Engineer: The target is a peptidoglycan-binding protein from Streptomyces, possibly a single domain of it. Its site combines a helical surface with a neighboring loop, and our binder is a 93-residue minibinder.

Target sequence: MPPSPASPTAPADEPTLRRHDSGPQVVDLQRRLAQLGLWTLPQRGRFDQHLDEAVQWFQAKYGVRGDPPGVYGPATRRRLESLTS

Starting binder: MSALEVVKELIEILETEEPSQKTKKKVKKKMREFKKENAPKEPEEVTDKMFRVYQRFNANEKASEKTFKKFKKALKELEKHVEKVEKKRAKNQ

Backbone model:
Amino acid sequence: MPPSPASPTAPADEPTLRRHDSGPQVVDLQRRLAQLGLWTLPQRGRFDQHLDEAVQWFQAKYGVRGDPPGVYGPATRRRLESLTS
Amino acid sequence: MSALEVVKELIEILETEEPSQKTKKKVKKKMREFKKENAPKEPEEVTDKMFRVYQRFNANEKASEKTFKKFKKALKELEKHVEKVEKKRAKNQ
């Protein structure tokens, strides 16, 4: 039996989300923004222009650096998740 | 520009210009400028409410009289709210 490889630390892989993406991770983003009062529209899991603006607003409000404006990347996700449940 | 100045300017646009996609784009530009220069400097209670009022207006793709009237009403309520917040802050200085 070959030995199991050393247990690599799995990267903390949550995909960067941006305009035109869709799916349950986009719903989670909308839900978390709604907790902060920054999303008042249906949580349909589509990353449209309004979600792009909401992410930009969040980034500006909390001084998030390291992700492009409107792009929900690692820096933005970390900050948002620290403020929400 | 302060949150109050932005709100007053938006109300003026809605009172002097016709409901149109052009006017809607003008509103969007003003909100973008406010976000960039002012959102971190203003009280959270003011900036969050400004964005929510704008978000609902902008999400309606039609530039109808009904949509514009609703937005103007919300902005007038927001103006009163911002004035109250600013007066309270001035008293505490």

Analyst: The structures and binding effects are all model predictions, so experiments might show something different. Each step makes replacements in the current lead, the best binder so far.

Engineer: What happens with Arg56Glu/Ala59Leu, in the binder's fourth helix?

Analyst: Arg56 rests against target Thr40, and Ala59 against target Leu41 and His50. Predicted affinity falls sharply, and no reliable bound arrangement emerges. The charge reversal or the fit of the branched leucine could be responsible.

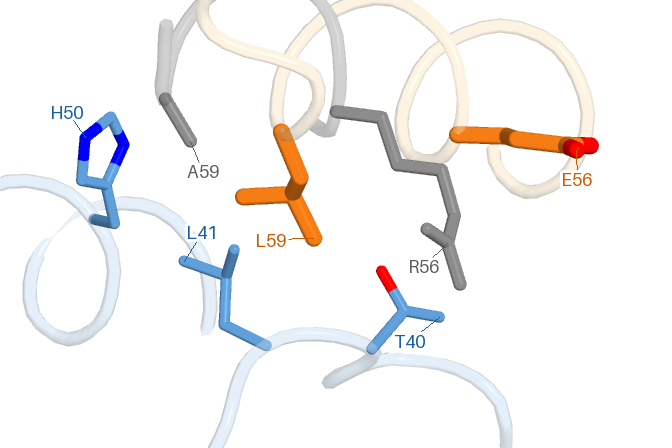
Arg56Glu/Ala59Leu near target Thr40, Leu41 and His50, with old side chains gray, new ones orange and target residues blue. Here and below, any dashes link polar atoms that lie close in one sampled model; the text counts only contacts that most of the models share.

Engineer: And Lys28Pro/Glu44Arg?

Analyst: Lys28, in the second helix, hydrogen-bonds to target Gln49 and forms a salt bridge with target Glu53. Loop residue Glu44 pairs with target Lys61. Computed binding holds steady, so the starting design stays. Proline only grazes Glu53, while arginine lies against target Lys61 and Tyr62, near the like-charged Arg79. Neither original salt bridge seems essential.

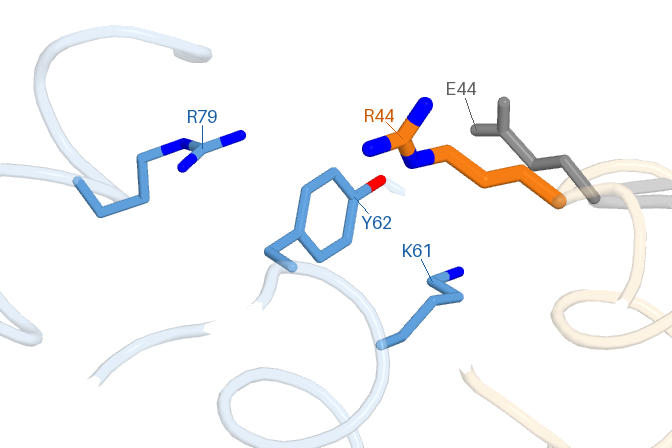
Glu44Arg with target Lys61, Tyr62 and Arg79.

Engineer: What about Asp48Tyr/Ala59Tyr, both in the fourth helix?

Analyst: Asp48 makes a salt bridge to target Lys61, and Ala59 meets target Leu41 and His50. Predicted affinity is about level, and the pair is not kept. Binder Tyr48 touches target Leu38 and hydrogen-bonds to target Tyr62, while binder Tyr59 adds target Pro42. New contacts may offset the lost charge pairing, and position 59 evidently has room for a ring.

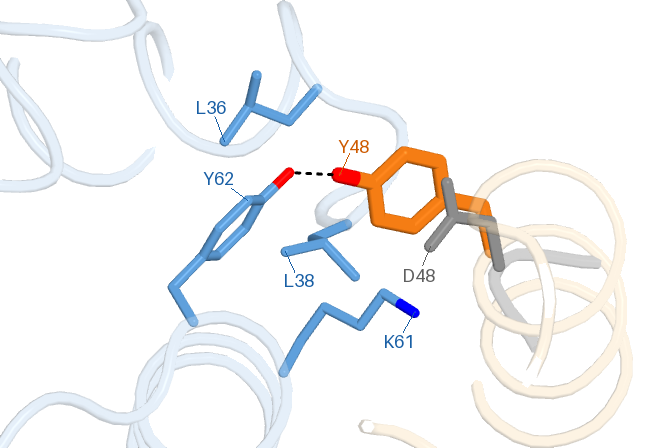
Asp48Tyr with target Leu36, Leu38, Lys61 and Tyr62.

Engineer: How does Lys28Arg/Glu77Lys fare?

Analyst: Lys28 bonds to target Gln49 and Glu53, while Glu77, in the fifth helix, has no lasting target contact. Predicted affinity rises, making this the current lead. Yet the arginine merely brushes Glu53, and the new lysine finds no partner, so the contacts don't explain the gain.

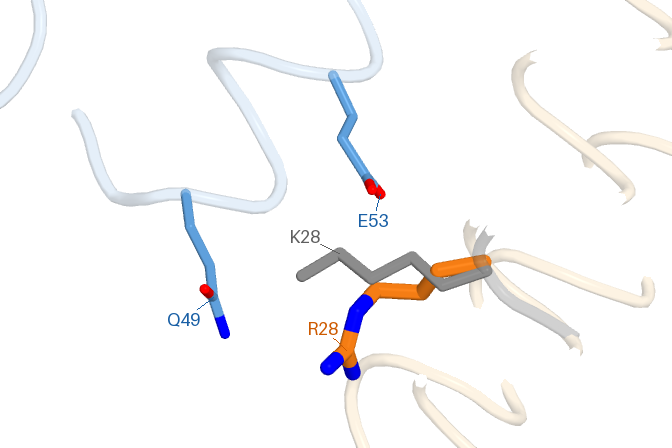
Lys28Arg with target Gln49 and Glu53.

Engineer: What does Arg52Tyr/Gln55Phe do?

Analyst: Both face the target's loop from the fourth helix. Arg52 touches its Gly37 and Thr40. Gln55 lies against its Trp39 and Leu41, hydrogen-bonding to the backbone of Leu38 and Thr40 and to the Thr40 side chain. The predicted loss is large, with no dependable placement of the binder. Phenylalanine cannot reproduce the amide's hydrogen bonds, a plausible cause, though removing the arginine may also matter.

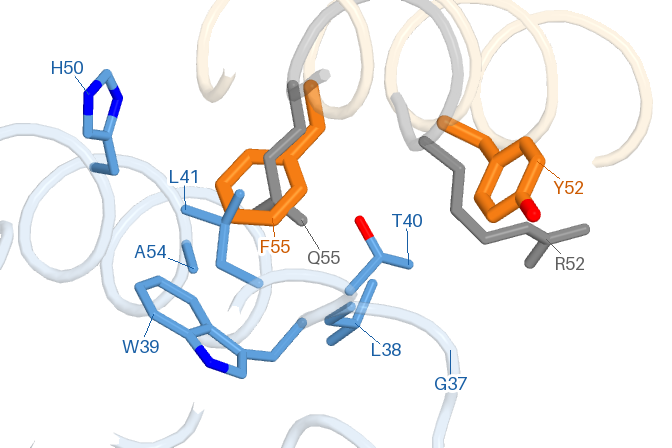
Arg52Tyr/Gln55Phe with target loop residues Gly37 through Leu41, plus His50 and Ala54.

Engineer: And Glu44Asp/Glu61Met, in the binder's loops?

Analyst: In the current lead, Glu44 touches target Lys61, and Glu61 has no stable partner. Computed binding goes down. Neither new residue keeps a target contact. Aspartate, one carbon shorter, may fall short of Lys61, although the methionine's effect cannot be separated.

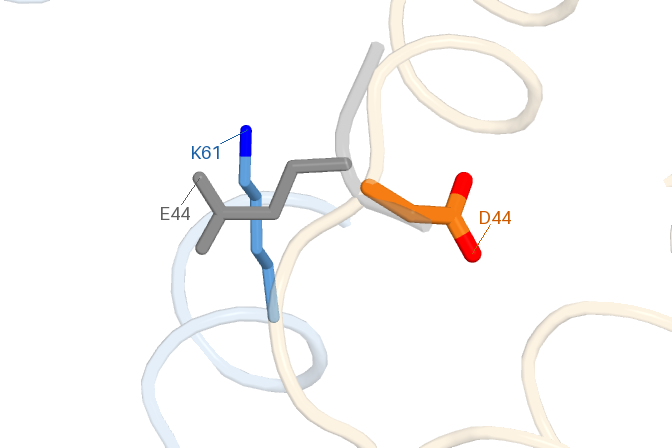
Glu44Asp with target Lys61.

Engineer: What comes of Glu44Lys/Phe51Val?

Analyst: Glu44 meets target Lys61, while Phe51, in the fourth helix, sits among target Leu38, Ala54 and Trp57. The step is computed to be strongly unfavorable. Lysine touches target Lys61 and Tyr62, and valine keeps Leu38 and Trp57 but misses Ala54. Since a positive charge at binder position 44 is tolerated in an earlier step, poorer filling of this hydrophobic patch is the likelier cause.

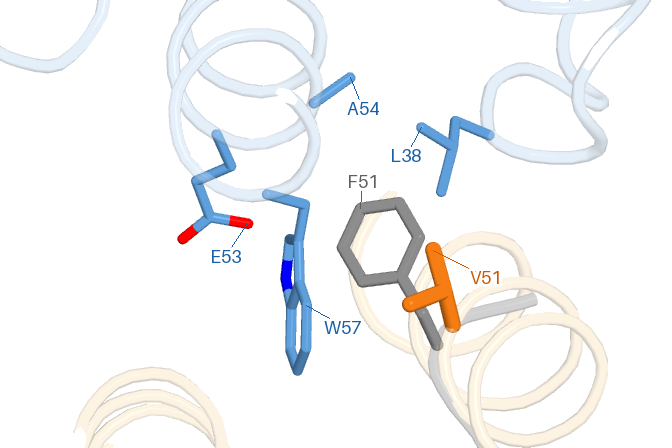
Phe51Val with target Leu38, Glu53, Ala54 and Trp57.

Engineer: How about Arg56Thr/Glu61Gln?

Analyst: Arg56 leans on target Thr40, and Glu61 has no persistent contact. Predicted affinity falls steeply. Threonine hardly reaches Thr40 and glutamine gains nothing, which suggests that arginine's long side chain is useful beside the target's loop.

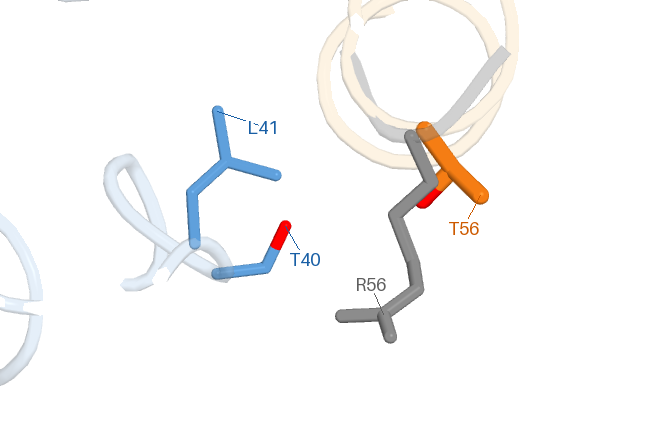
Arg56Thr with target Thr40 and Leu41.

Engineer: And Asp48Glu/Phe51Leu?

Analyst: Asp48 pairs with target Lys61, and Phe51 covers target Leu38, Ala54 and Trp57. Computed binding goes far down. Glutamate touches target Gly37 instead of forming the salt bridge, leucine misses Ala54, and binder Arg52 and Arg56 each lose a loop contact. Preserving charge and hydrophobicity apparently isn't enough when the shapes change.

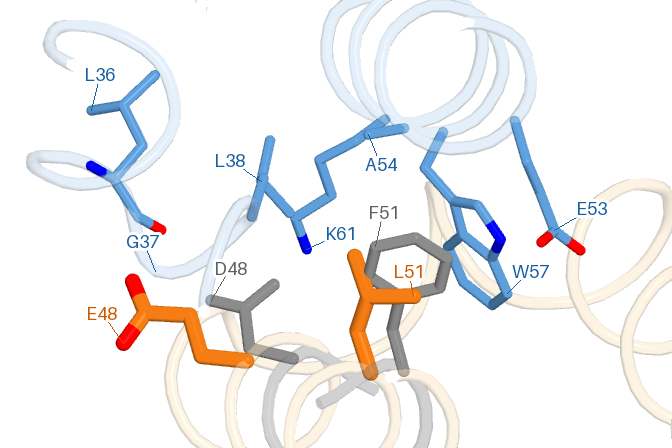
Asp48Glu/Phe51Leu with target residues including Gly37, Leu38, Ala54, Trp57 and Lys61.

Engineer: What follows from Tyr54Ala/Ala59Ser, in the fourth helix?

Analyst: Tyr54 lies against target Glu53 and hydrogen-bonds to it, while Ala59 touches target Leu41 and His50. There is a large predicted loss. Serine retains both neighbors, but the new alanine loses touch with the target, and binder Met31 and Phe34 leave target Trp57. Removing the tyrosine's ring and hydroxyl is probably the main cost.

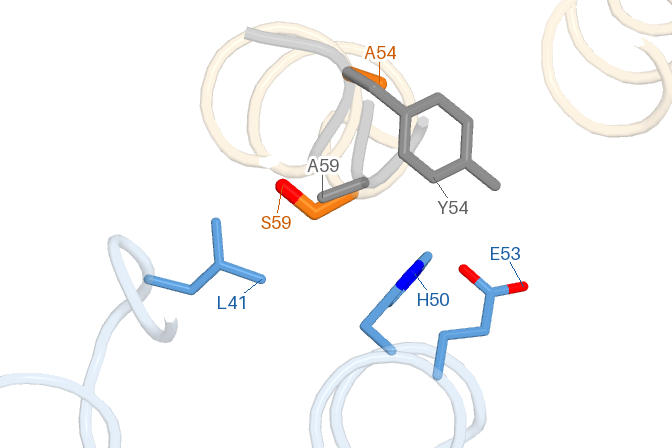
Tyr54Ala/Ala59Ser with target Leu41, His50 and Glu53.

Engineer: What about Glu44His/Phe51Asp?

Analyst: Glu44 contacts target Lys61, and Phe51 occupies the hydrophobic patch. Predicted affinity falls heavily, and the binder has no trustworthy position. Burying aspartate's charge among nonpolar side chains would be costly, which may explain it.

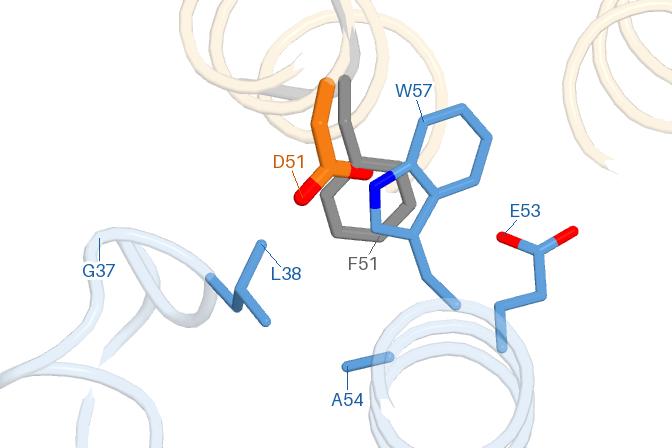
Phe51Asp, overlaid on the earlier design's pose, with target Gly37, Leu38, Glu53, Ala54 and Trp57.

Engineer: And Glu44Gln/Arg56His?

Analyst: The old residues touch target Lys61 and Thr40, respectively. This pair is computed to be unfavorable. Both contacts survive, and glutamine adds a hydrogen bond to target Tyr62 and histidine one to Thr40, but binder Asp48 loses its salt bridge. The extra bonds seem not to cover the loss of that bridge or of the arginine.

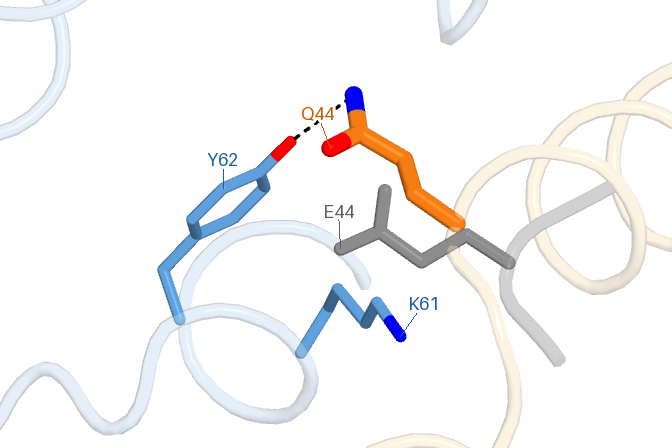
Glu44Gln with target Lys61 and Tyr62.

Engineer: How does Asp48Thr/Asn58Gly turn out?

Analyst: Asp48 pairs with target Lys61, and Asn58, farther along the same helix, hydrogen-bonds to target Glu53. Computed binding goes down sharply. Threonine contacts target Gly37, and glycine just skims target His50. Both original polar links are gone, and glycine may also loosen the helix, so either replacement could contribute.

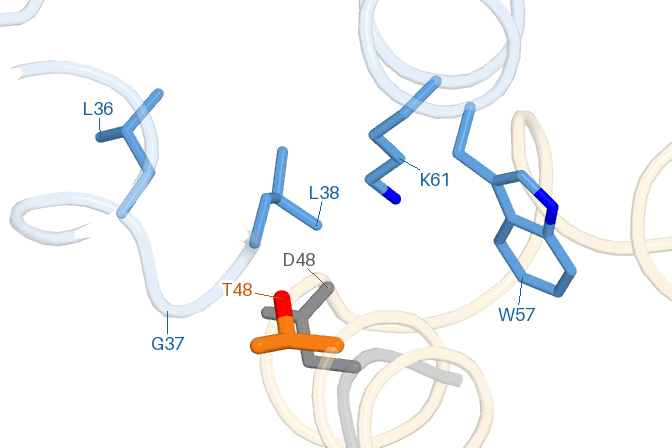
Asp48Thr with target Leu36, Gly37, Leu38, Trp57 and Lys61.

Engineer: What does Lys35Pro/Thr47Ala give?

Analyst: Lys35, in a loop, hydrogen-bonds to target Gln56 and touches target Trp57 and Ala60. Thr47, in the fourth helix, grazes Trp57. The result is a predicted gain, and this becomes the current lead. Alanine still only grazes Trp57 and proline has no lasting contact, but binder Lys36 now meets Trp57 and Ala60, and binder Ala39 moves to target Lys61. Proline may reshape the loop, or alanine may steady its helix. The step doesn't separate them.

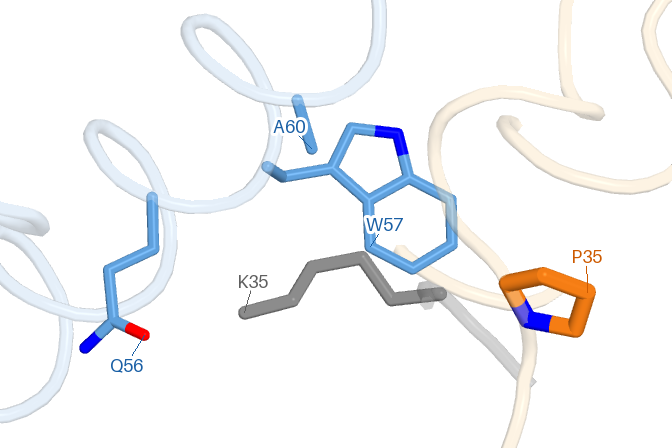
Lys35Pro with target Gln56, Trp57 and Ala60.

Engineer: And Phe34His/Phe51Val?

Analyst: Loop residue Phe34 rests on target Trp57, and Phe51 now contacts target Ala54 and Trp57. Predicted affinity falls a long way, leaving no convincing bound structure. Replacing both phenylalanines probably strips too much nonpolar cover from that tryptophan.

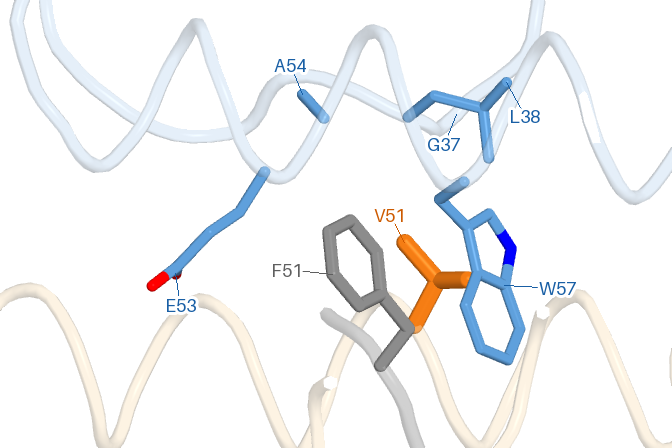
Phe51Val with target Gly37, Leu38, Glu53, Ala54 and Trp57.

Engineer: What about Ala39Tyr/Phe51Val?

Analyst: Ala39, in the third helix, touches target Lys61, and Phe51 meets target Ala54 and Trp57. Computed binding goes down, though less than in the other valine steps. Valine holds only Trp57, while tyrosine spreads over target Trp57, Ala60 and Lys61. The added ring may partly compensate for the missing one.

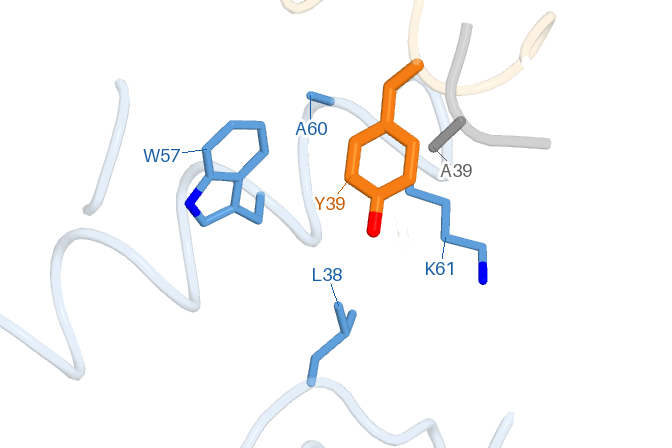
Ala39Tyr with target Leu38, Trp57, Ala60 and Lys61.

Engineer: How does Met50Phe/Arg56Lys do, in the fourth helix?

Analyst: Met50 brushes target Trp57, while Arg56 lies against target Thr40 and now hydrogen-bonds to its backbone. The predicted loss is severe. Phenylalanine finds no stable contact, and lysine touches Thr40 without the bond. Positive charge alone seems a poor substitute for arginine's guanidinium group, though the phenylalanine could also disturb the binder.

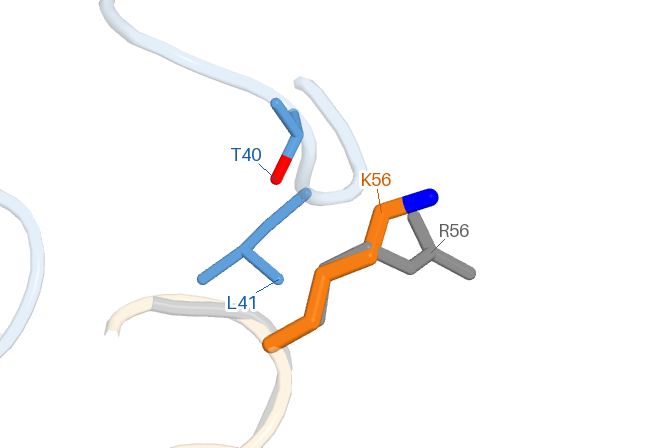
Arg56Lys with target Thr40 and Leu41.

Engineer: And Glu37Leu/Asn58Ser?

Analyst: Glu37, in the third helix, skims target Ala60 and Lys61, and Asn58 now only grazes target His50 and Glu53. Predicted affinity is essentially unchanged, so the current lead stands. Leucine has no firm contact, serine hydrogen-bonds to His50, and binder Arg32 gains a salt bridge to Glu53. Contacts lost by binder Lys36 and Ala39 may cancel those additions.

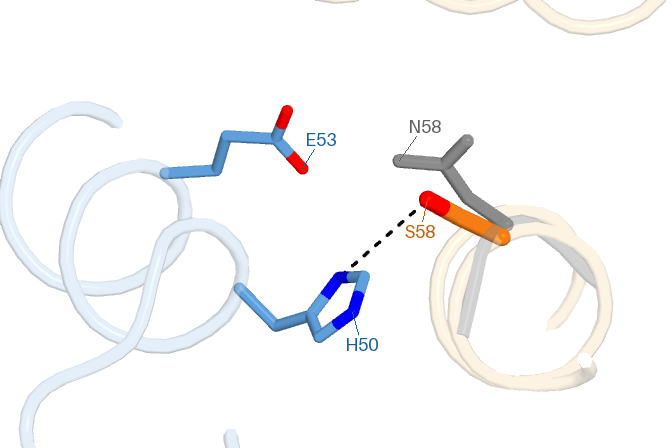
Asn58Ser with target His50 and Glu53.

Engineer: What happens with Glu37Asn/Phe51Val?

Analyst: Glu37 lightly touches target Ala60 and Lys61, and Phe51 sits on target Ala54 and Trp57. The pair is computed to be highly unfavorable. The binder shifts, with valine against target Leu38 and Trp57, asparagine unengaged, and binder Lys36 and Ala39 losing contacts. Again, the smaller side chain probably seats the helix poorly.

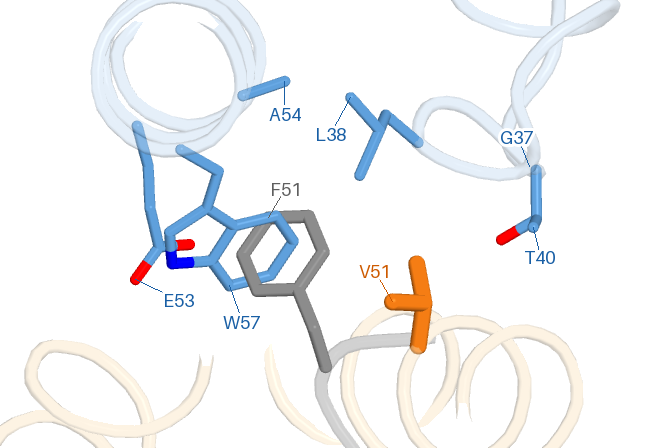
Phe51Val with target Gly37, Leu38, Thr40, Glu53, Ala54 and Trp57.

Engineer: Which design is best overall?

Analyst: The one carrying Lys28Arg/Lys35Pro/Thr47Ala/Glu77Lys. Its predicted affinity exceeds the starting design's, and its interface is modelled with confidence.

Final binder: MSALEVVKELIEILETEEPSQKTKKKVRKKMREFPKENAPKEPEEVADKMFRVYQRFNANEKASEKTFKKFKKALKKLEKHVEKVEKKRAKNQ

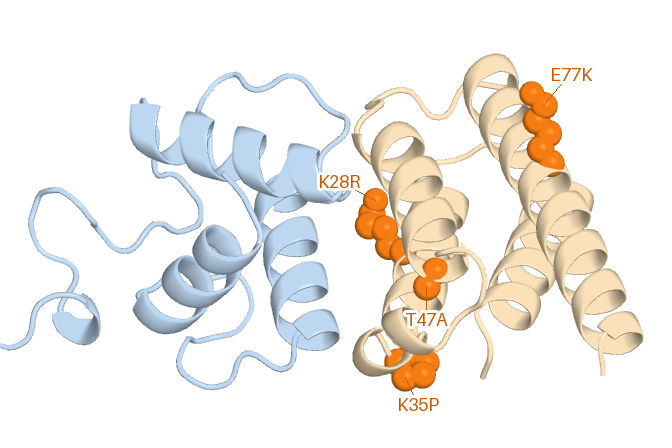
The whole final complex, with the target pale blue, the binder pale orange and side chains that differ from the start as orange spheres.

Engineer: So what does this target want from a binder?

Analyst: The replacements come in pairs, so individual roles are inferences, but the predictions favor preserving the contact face of the binder's fourth helix. That means aromatic Phe51 against target Ala54 and Trp57, and Tyr54 offering a ring and a hydrogen bond to target Glu53. Along the target's loop, from Gly37 to Leu41, they favor the long, hydrogen-bonding side chains of binder Arg52, Gln55 and Arg56.

Around that core, binder Phe34, Lys36, Ala39 and Pro40 cover target Trp57, Ala60 and Lys61. Binder Asp48 pairs with that lysine and binder Ala59 meets target Leu41 and His50, although tyrosines at both positions together are tolerated.

The predictions disfavor smaller or charged residues at binder position 51, substitutes for Arg56, trimming Tyr54, and aromatic rings at 52 and 55 together. The predicted gains come from replacements at or beyond the rim of the interface that leave its central side chains in place.